The target is a Cof-type HAD-IIB family hydrolase from Clostridia, possibly a single domain of it.

Target sequence: MKTLYISDMDGTLLNNSGKVPRRSVEIINGLIKKGMLFTVATARSAMSAAELLKDIDISVPAVLMNGVFLFDLKNKKAVAYHEIPKDAFFAIAEIFVQRNKSPFAFFYGDDGKFTIEYTDFKLPVHRDFYEKRQGKFYGEFKKVSEYEILDDTHPVFMSLSDEYDELKPIYDAAQKINGVTCSFYADTYTPYWFLEIYSSKASKANGAKEVMTLVGADEIAAFGDNRNDILLFSRADRKYAVKNAVPELRRIADEVIGENNNDGVAEFLKKDFKA

Starting minibinder: SKEDDLKSYAFYQLVLMILQDFKDRGVITDDEDKAYEAIKKAMRGGKLSQEEVRQIEEAYVKILERLKN

The two are predicted to dock like this:
Amino acid sequence: MKTLYISDMDGTLLNNSGKVPRRSVEIINGLIKKGMLFTVATARSAMSAAELLKDIDISVPAVLMNGVFLFDLKNKKAVAYHEIPKDAFFAIAEIFVQRNKSPFAFFYGDDGKFTIEYTDFKLPVHRDFYEKRQGKFYGEFKKVSEYEILDDTHPVFMSLSDEYDELKPIYDAAQKINGVTCSFYADTYTPYWFLEIYSSKASKANGAKEVMTLVGADEIAAFGDNRNDILLFSRADRKYAVKNAVPELRRIADEVIGENNNDGVAEFLKKDFKA
Amino acid sequence: SKEDDLKSYAFYQLVLMILQDFKDRGVITDDEDKAYEAIKKAMRGGKLSQEEVRQIEEAYVKILERLKN
Repeated sequence: MKTLYISDMDGTLLNNSGKVPRRSVEIINGLIKKGMLFTVATARSAMSAAELLKDIDISVPAVLMNGVFLFDLKNKKAVAYHEIPKDAFFAIAEIFVQRNKSPFAFFYGDDGKFTIEYTDFKLPVHRDFYEKRQGKFYGEFKKVSEYEILDDTHPVFMSLSDEYDELKPIYDAAQKINGVTCSFYADTYTPYWFLEIYSSKASKANGAKEVMTLVGADEIAAFGDNRNDILLFSRADRKYAVKNAVPELRRIADEVIGENNNDGVAEFLKKDFKA
Repeated sequence: SKEDDLKSYAFYQLVLMILQDFKDRGVITDDEDKAYEAIKKAMRGGKLSQEEVRQIEEAYVKILERLKN
């Protein structure tokens, strides 16, 4: 029996400092050398996840951006992805434009590179988003007069940071469009909110099942900490909540394991994995 | 308030994602499907009755029970 082990990152594999602890790195790498199939499922982008996981020798595709990508972290390339339907993309872009907003629209090219379209920087936070990422992302930002889908590219994600009252009517309108998931939440670090839009086919749960198929695994053993891991747990054969997990997740887990700050995932893997 | 809206949208979005998965796999129950439709109404700007709010909350509790095996 081949088990795919798949872990959420924040609050689960990562400690409260946002890092994979050194002991966890050593344990997991040792088990990977013995043939353990291990990866992550996260809302994080490829750039963010790759940096945080740089010391773990993960060869199993990672489930990134809530399942928008199945991503090869070693080769920095998507193995699979879910695009926003083209008609939905243009309908949503028009919703933003009619309200004088300039979202960032992310495209994944057949050449494996990202392009990020925008029409303007309406707020300082938009310029900050650009400046933090230009030259460091797997592609380039492109200022456009109107949103377009270039040949051999595929829309995968749209995002905008703005005030709640500016985003709420856009969120309400976008919810009516089939084929997308709209995520609308407050920024931890600013008074702004985020509106994010991506394929409705994307989820950490669907990504986990897709990875299981790709690697020929027979079952999924999942690790999580929060309500947003409930769906992943619903599609896993074995499900383990870290001790710091919310009560709802702990109640549905097959076992409550150690805390994220005490190498809970790695210590469990050490006991569970049989070469 | 914005804080109340945040809590409501986060909860409704969570339940919607779970129910959409059940619906796509053909395992959604009748009560869950009612909660699904109520959530879709709310997310499109509609107002929920007290009965609809209760249906969503009850569906969530039952989802957790289903997942305990």

Every structure and every verdict on binding here comes from prediction, not measurement.

Trial 1. What does L6E/Y9R/D21L/R25K do to the binder's first helix? L6 rests on target W193, while Y9 lies against target Y171 and hydrogen-bonds to K168. D21 touches target L231 and forms a salt bridge with R235, which binder R25 also contacts despite their like charges.

Result. The predicted effect is strongly negative, and no reliable complex emerges. Placing charges against aromatic surfaces may be costly, but no single mutation can be blamed.

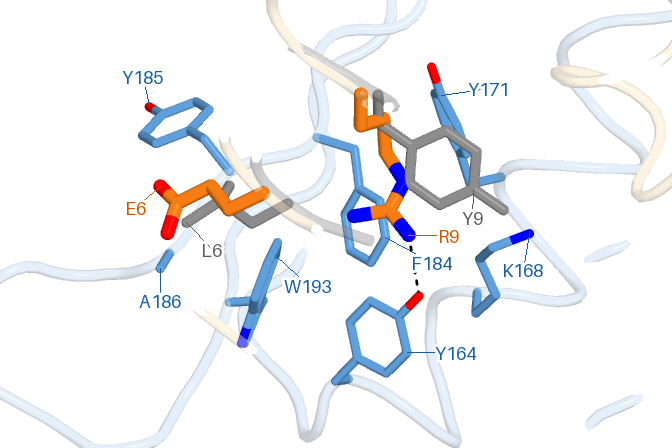
Binder mutations Y9R and L6E near target K168, Y171 and W193, with old side chains gray, new ones orange and target residues blue. Dashes in these pictures mark polar contacts in a single prediction; only those that persist from model to model count as bonds in the text.

Trial 2. Binder L14, in the first helix, leans on target R227, and L64, in the third, on target E248 and I252. How does L14K/L64E fare?

Result. It is expected to be a much weaker binder, and its placement is uncertain. Each mutation plausibly trades nonpolar contact for repulsion, putting lysine beside arginine and glutamate beside glutamate.

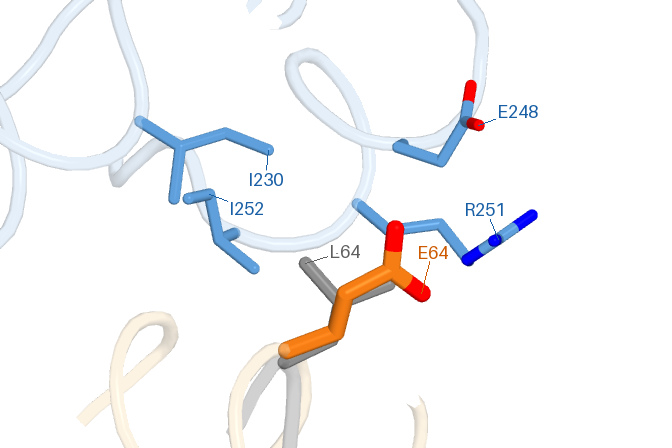
L64E overlaid on the earlier pose, near target I230, E248 and I252.

Trial 3. What follows from D5N/L14P/I18F/D21N? Binder D5 hydrogen-bonds to target Y164, L14 meets target R227, I18 covers target I230 and L231, and D21 pairs with target R235.

Result. The variant is far inferior by the score and has no dependable pose. Proline may disrupt the first helix, though the bulkier phenylalanine or the lost charges could also contribute.

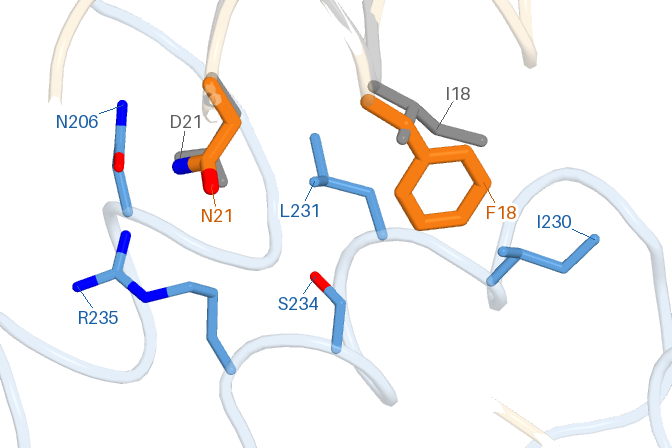
D21N and I18F overlaid on the earlier pose, near target I230, L231 and R235.

Trial 4. Near opposite ends of the binder, L6 touches target W193 and K68 touches target I252. What does L6F/K68V change?

Result. The predicted effect is neutral, so the working design stays. F6 adds contact with target Y185, and V68 with target R251, while both keep their old partners. Extra contact evidently need not bring a gain.

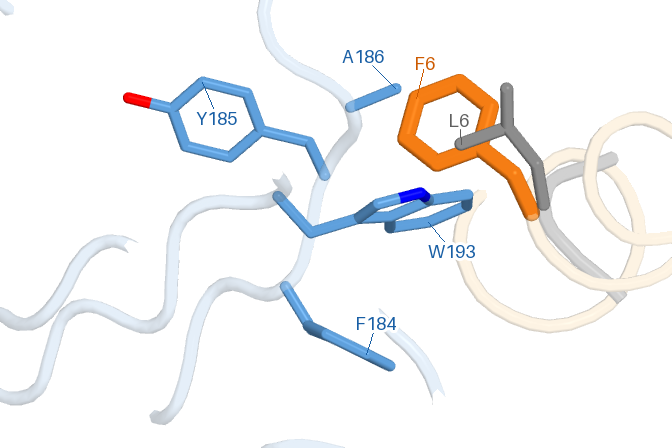
L6F beside target Y185 and W193.

Trial 5. How does L14D/M17V/R44F/Y60Q compare? Binder L14, M17 and Y60 lie against target R227, L231 and I230, respectively. R44, in the second helix, only grazes target D172 and K176.

Result. These mutations are predicted to impair binding severely, leaving no trustworthy pose. Aspartate might seem a good partner for target R227, but the set strips much of the nonpolar surface facing that helix, a likely cost.

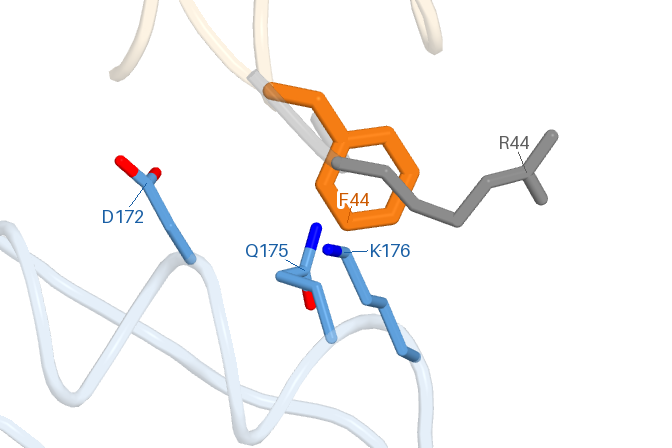
R44F near target D172, Q175 and K176.

Trial 6. Binder F11 just brushes target R227, and R66, in the third helix, has no lasting target contact. What comes of F11H/R66K?

Result. The predicted effect is positive, and this becomes the working design. H11 hydrogen-bonds to target R227, while K66 stays out of contact. The backbone of binder L67 gains a hydrogen bond to target K239, and binder I18 leaves target I230. Histidine can accept a hydrogen bond from arginine, making it the likelier contributor, although it is not tested alone.

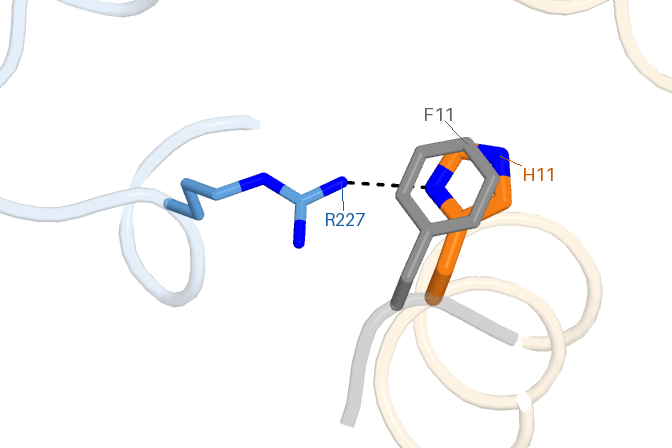
F11H beside target R227.

Trial 7. What is the effect of Y9R/I18V? Binder Y9 contacts target Y171 and hydrogen-bonds to K168, and I18 rests on target L231.

Result. The variant is inferior by the score and is dropped. R9 keeps the contact with target Y171 and forms a salt bridge with D172, but sits close to the positive K168. V18 still reaches target L231. Repulsion or the smaller valine may outweigh the new salt bridge.

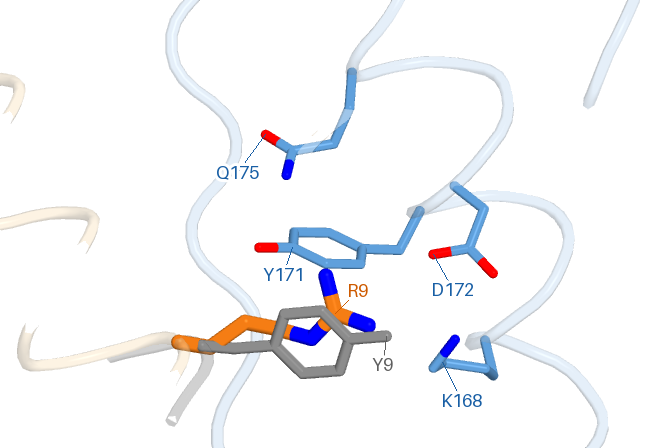
Y9R among target K168, Y171 and D172.

Trial 8. Binder L14 lies along target R227, and D21 contacts target L231 while pairing with R235. Where does L14Q/D21E lead?

Result. A much weaker binder is expected. Q14 hydrogen-bonds to the backbone of target R227, and E21 keeps the salt bridge but leaves target L231. Binder Y9 also loses its hold on target K168. The polar contacts seem a poor substitute for leucine's packing, though the glutamate may share the blame.

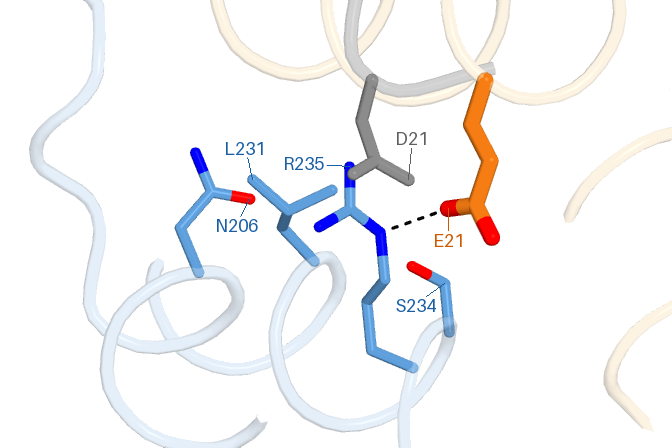
D21E near target L231 and R235.

Trial 9. What happens with L64K/L67F in the third helix? Binder L64 now sits on target I230 and I252. L67 touches target S234 and I252, and its backbone bonds to K239.

Result. The predicted effect is sharply negative, with no convincing docked arrangement. Lysine probably suits the two isoleucines poorly, and phenylalanine may be too bulky for the neighbouring space.

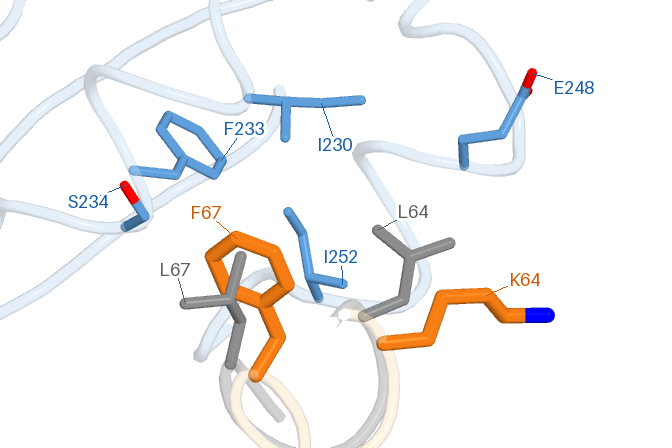
L67F and L64K near target I230, S234 and I252.

Trial 10. With binder L6 against target W193 and L14 against target R227, how does L6F/L14G perform?

Result. The pair is predicted to impair binding. F6 again reaches target Y185 and W193, but G14 makes no steady contact. Binder H11 loses its hydrogen bond to target R227, and binder Y60 loses those it has been making to R227 and E248. Since L6F was tolerated in trial 4, glycine is the likelier cause: leucine may support the surrounding polar network.

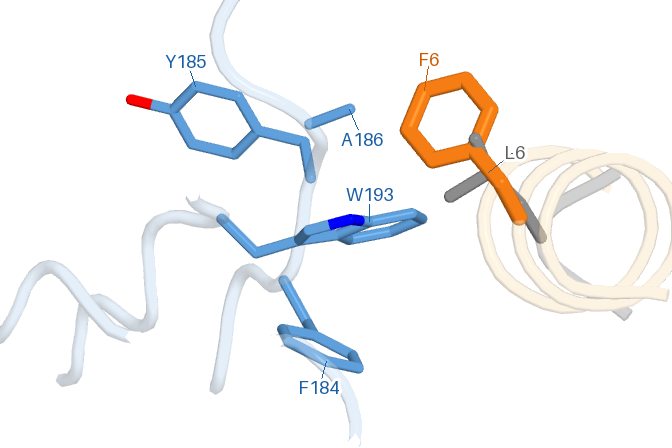
L6F near target F184, Y185 and W193.

Trial 11. What does L16F/I18V/D21V/R25Q bring? Binder L16 has no regular target partner, I18 and D21 touch target L231, and D21 and R25 both meet target R235.

Result. By the score it is greatly inferior, and no pose can be trusted. Changing neighbouring turns of the first helix together may loosen its fit around target L231 and R235, but the individual effects are unresolved.

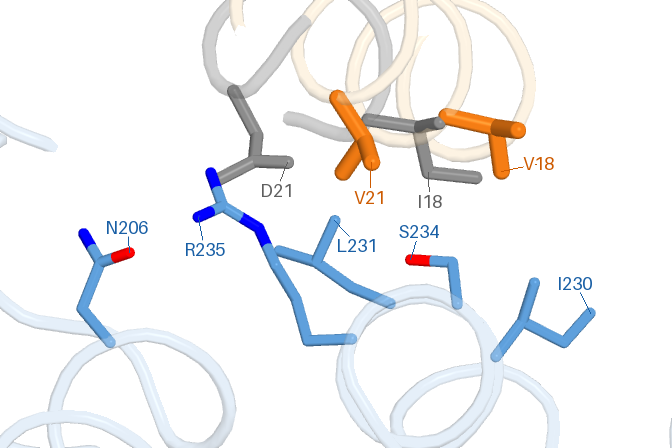
D21V and I18V near target I230, L231 and R235.

Trial 12. Binder L6 contacts target W193, and M17 contacts target L231. What is the outcome of L6A/M17Q?

Result. This is expected to be a stronger binder and becomes the working design. A6 only skims target A186 and W193, while Q17 stays on target L231. Binder K2 now touches target A186 and hydrogen-bonds to the backbones of D187 and T190, although binder Y9 loses its bond to target K168. Alanine may let the start of the helix settle differently, but its share cannot be separated from glutamine's.

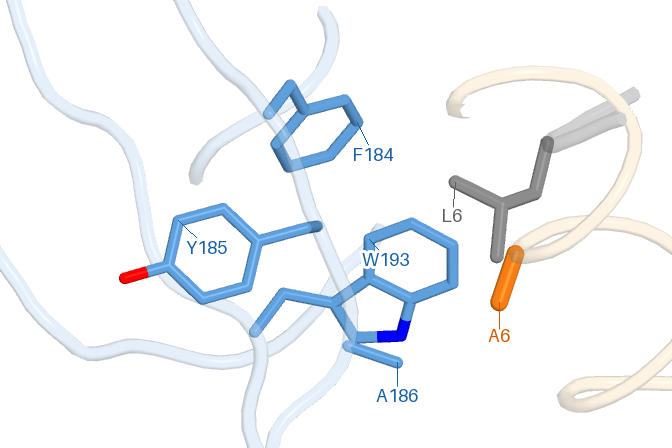
L6A near target A186 and W193.

Trial 13. How does Y9R/D21V/R44K/K62S fare? Binder Y9 now hydrogen-bonds to target Y164 and lies among K168, Y171, F184 and W193. D21 touches target L231 and pairs with R235. R44 rests on target Q175 and K176, bonding to the Q175 backbone, and K62 has no stable target contact.

Result. The set is predicted to improve binding and is carried forward. R9 lies on target Y171 and F184, V21 meets target S234, K44 hydrogen-bonds to target N178, and S62 remains out of contact. Binder K2 trades its recent contacts for target Y164, while binder A6 settles on target W193 and binder L14 gains target L231.

Y9R and D21V both appeared in losing sets, so their value seems to depend on their companions. Here arginine meets aromatic rings, which suit a positive charge, without the close approach to target K168 seen in trial 7. The salt bridge to target R235 proves dispensable in this setting.

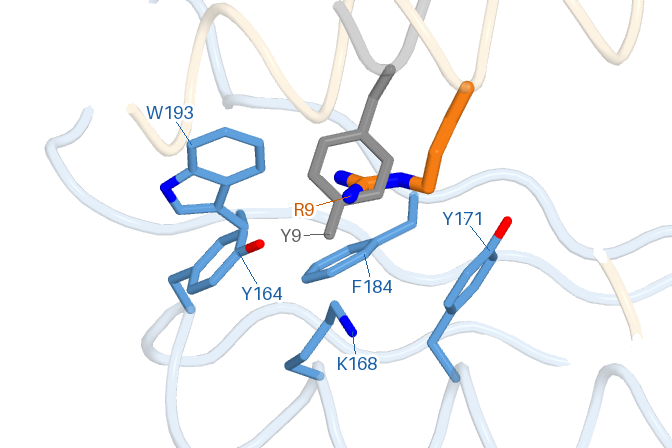
Y9R near target K168, Y171 and F184.

Trial 14. Binder Q13 lightly touches target T181, C182 and Y198, while R54 has no consistent target partner. What does Q13R/R54Q do?

Result. Predicted binding is essentially unchanged, and the working design is retained. R13 hydrogen-bonds to the backbone of target C182 and contacts S183, while Q54 stays clear. The new bond may only repay the cost of immobilizing a long side chain.

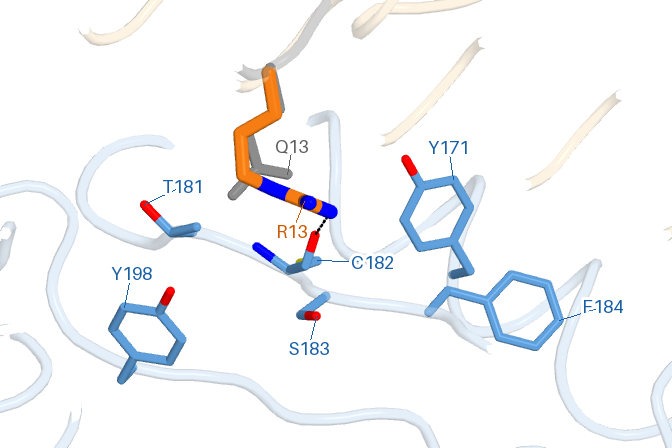
Q13R beside target C182 and S183.

Trial 15. What results from R9K/D24E/L67V/K68E? Binder R9 lies on target Y171 and F184, and D24 grazes target R235. L67 and K68 both contact target I252, with L67 also meeting S234 and K239.

Result. The predicted effect is heavily negative, and the binder has no reliable placement. Valine is shorter than leucine and less favorable in a helix, so it may weaken the contact at target I252. Losing arginine's flat charged group or reversing the charge at binder position 68 could matter too.

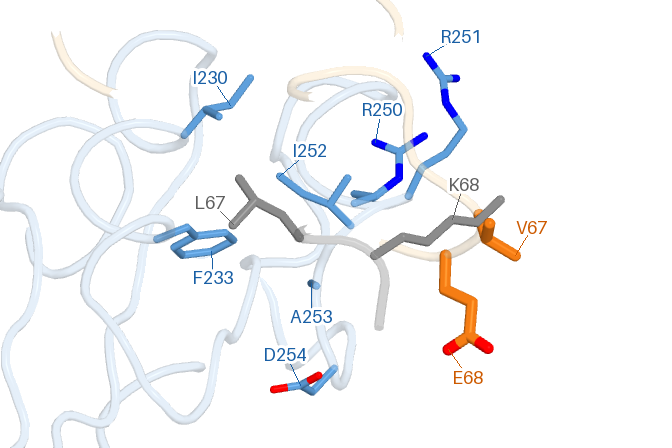
L67V and K68E overlaid on the earlier pose, near target R251, I252 and D254.

Trial 16. Binder Q13 sits loosely by target T181, C182 and Y198, and L16 makes no lasting target contact. How does Q13R/L16F compare?

Result. It is about level by the score and is not adopted. R13 again bonds to the backbone of target C182, and F16 finds no partner. Together with trial 14, this suggests that the extra bond adds little.

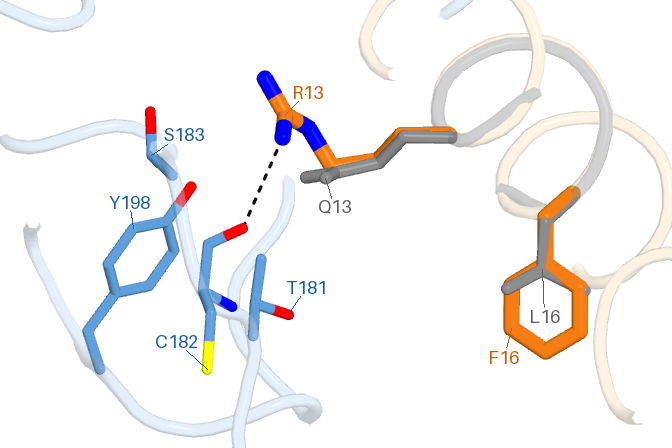
Q13R and L16F near target T181, C182 and Y198.

Trial 17. What does K2T/F22Y/Y60L/L67Y do? Binder K2 rests on target Y164 and W193, and F22 brushes target S234. Y60 hydrogen-bonds to target R227 and E248, while L67 contacts target S234, I252 and K239.

Result. The variant is expected to be a far weaker binder, with no credible pose. Leucine cannot reproduce the hydrogen bonds of tyrosine's hydroxyl, and a ring at binder position 67 may crowd the site. Neither explanation is tested separately.

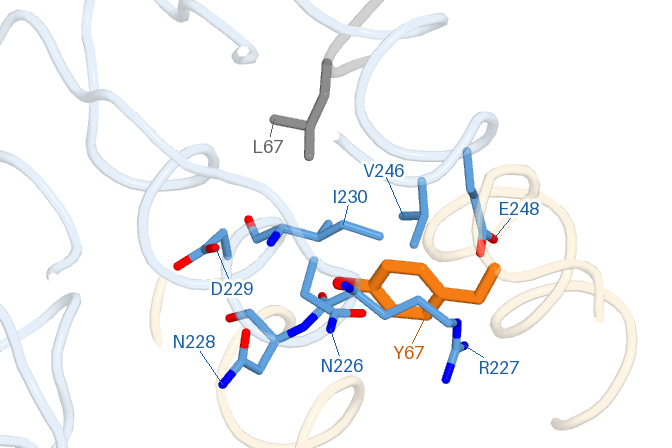
L67Y overlaid on the earlier pose, near target R227, I230 and E248.

The best design comes from trial 13 and carries L6A/Y9R/F11H/M17Q/D21V/R44K/K62S/R66K. It is far superior to the start by the score, and its interface is modelled with confidence.

Final minibinder: SKEDDAKSRAHYQLVLQILQVFKDRGVITDDEDKAYEAIKKAMKGGKLSQEEVRQIEEAYVSILEKLKN

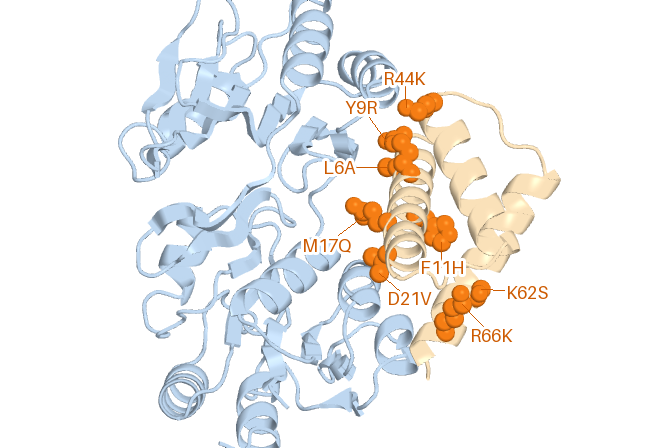
The whole final complex, with the target pale blue, the binder pale orange and side chains that differ from the start shown as orange spheres.

The predictions favor a nonpolar centre, with binder L14, I18, L64 and L67 covering target R227, I230, L231, S234 and I252. Every set that replaces one of these residues does worse, whether with charged, polar, smaller or aromatic side chains. The evidence is broadest for leucine at position 14, although mutations always come in groups.

Around that centre, the predictions favor hydrogen-bonding partners for target R227 and E248, supplied by binder H11 and Y60. Target Y171, F184 and W193 accommodate a small residue at binder position 6 with arginine at 9, in the company of Q17, V21 and K44. Charges at binder positions 6, 14 and 64 are best avoided, as are proline or glycine at 14 and rings at 67. Added contacts at the margins, such as those of binder F6 or R13, bring no predicted gain in the combinations tried.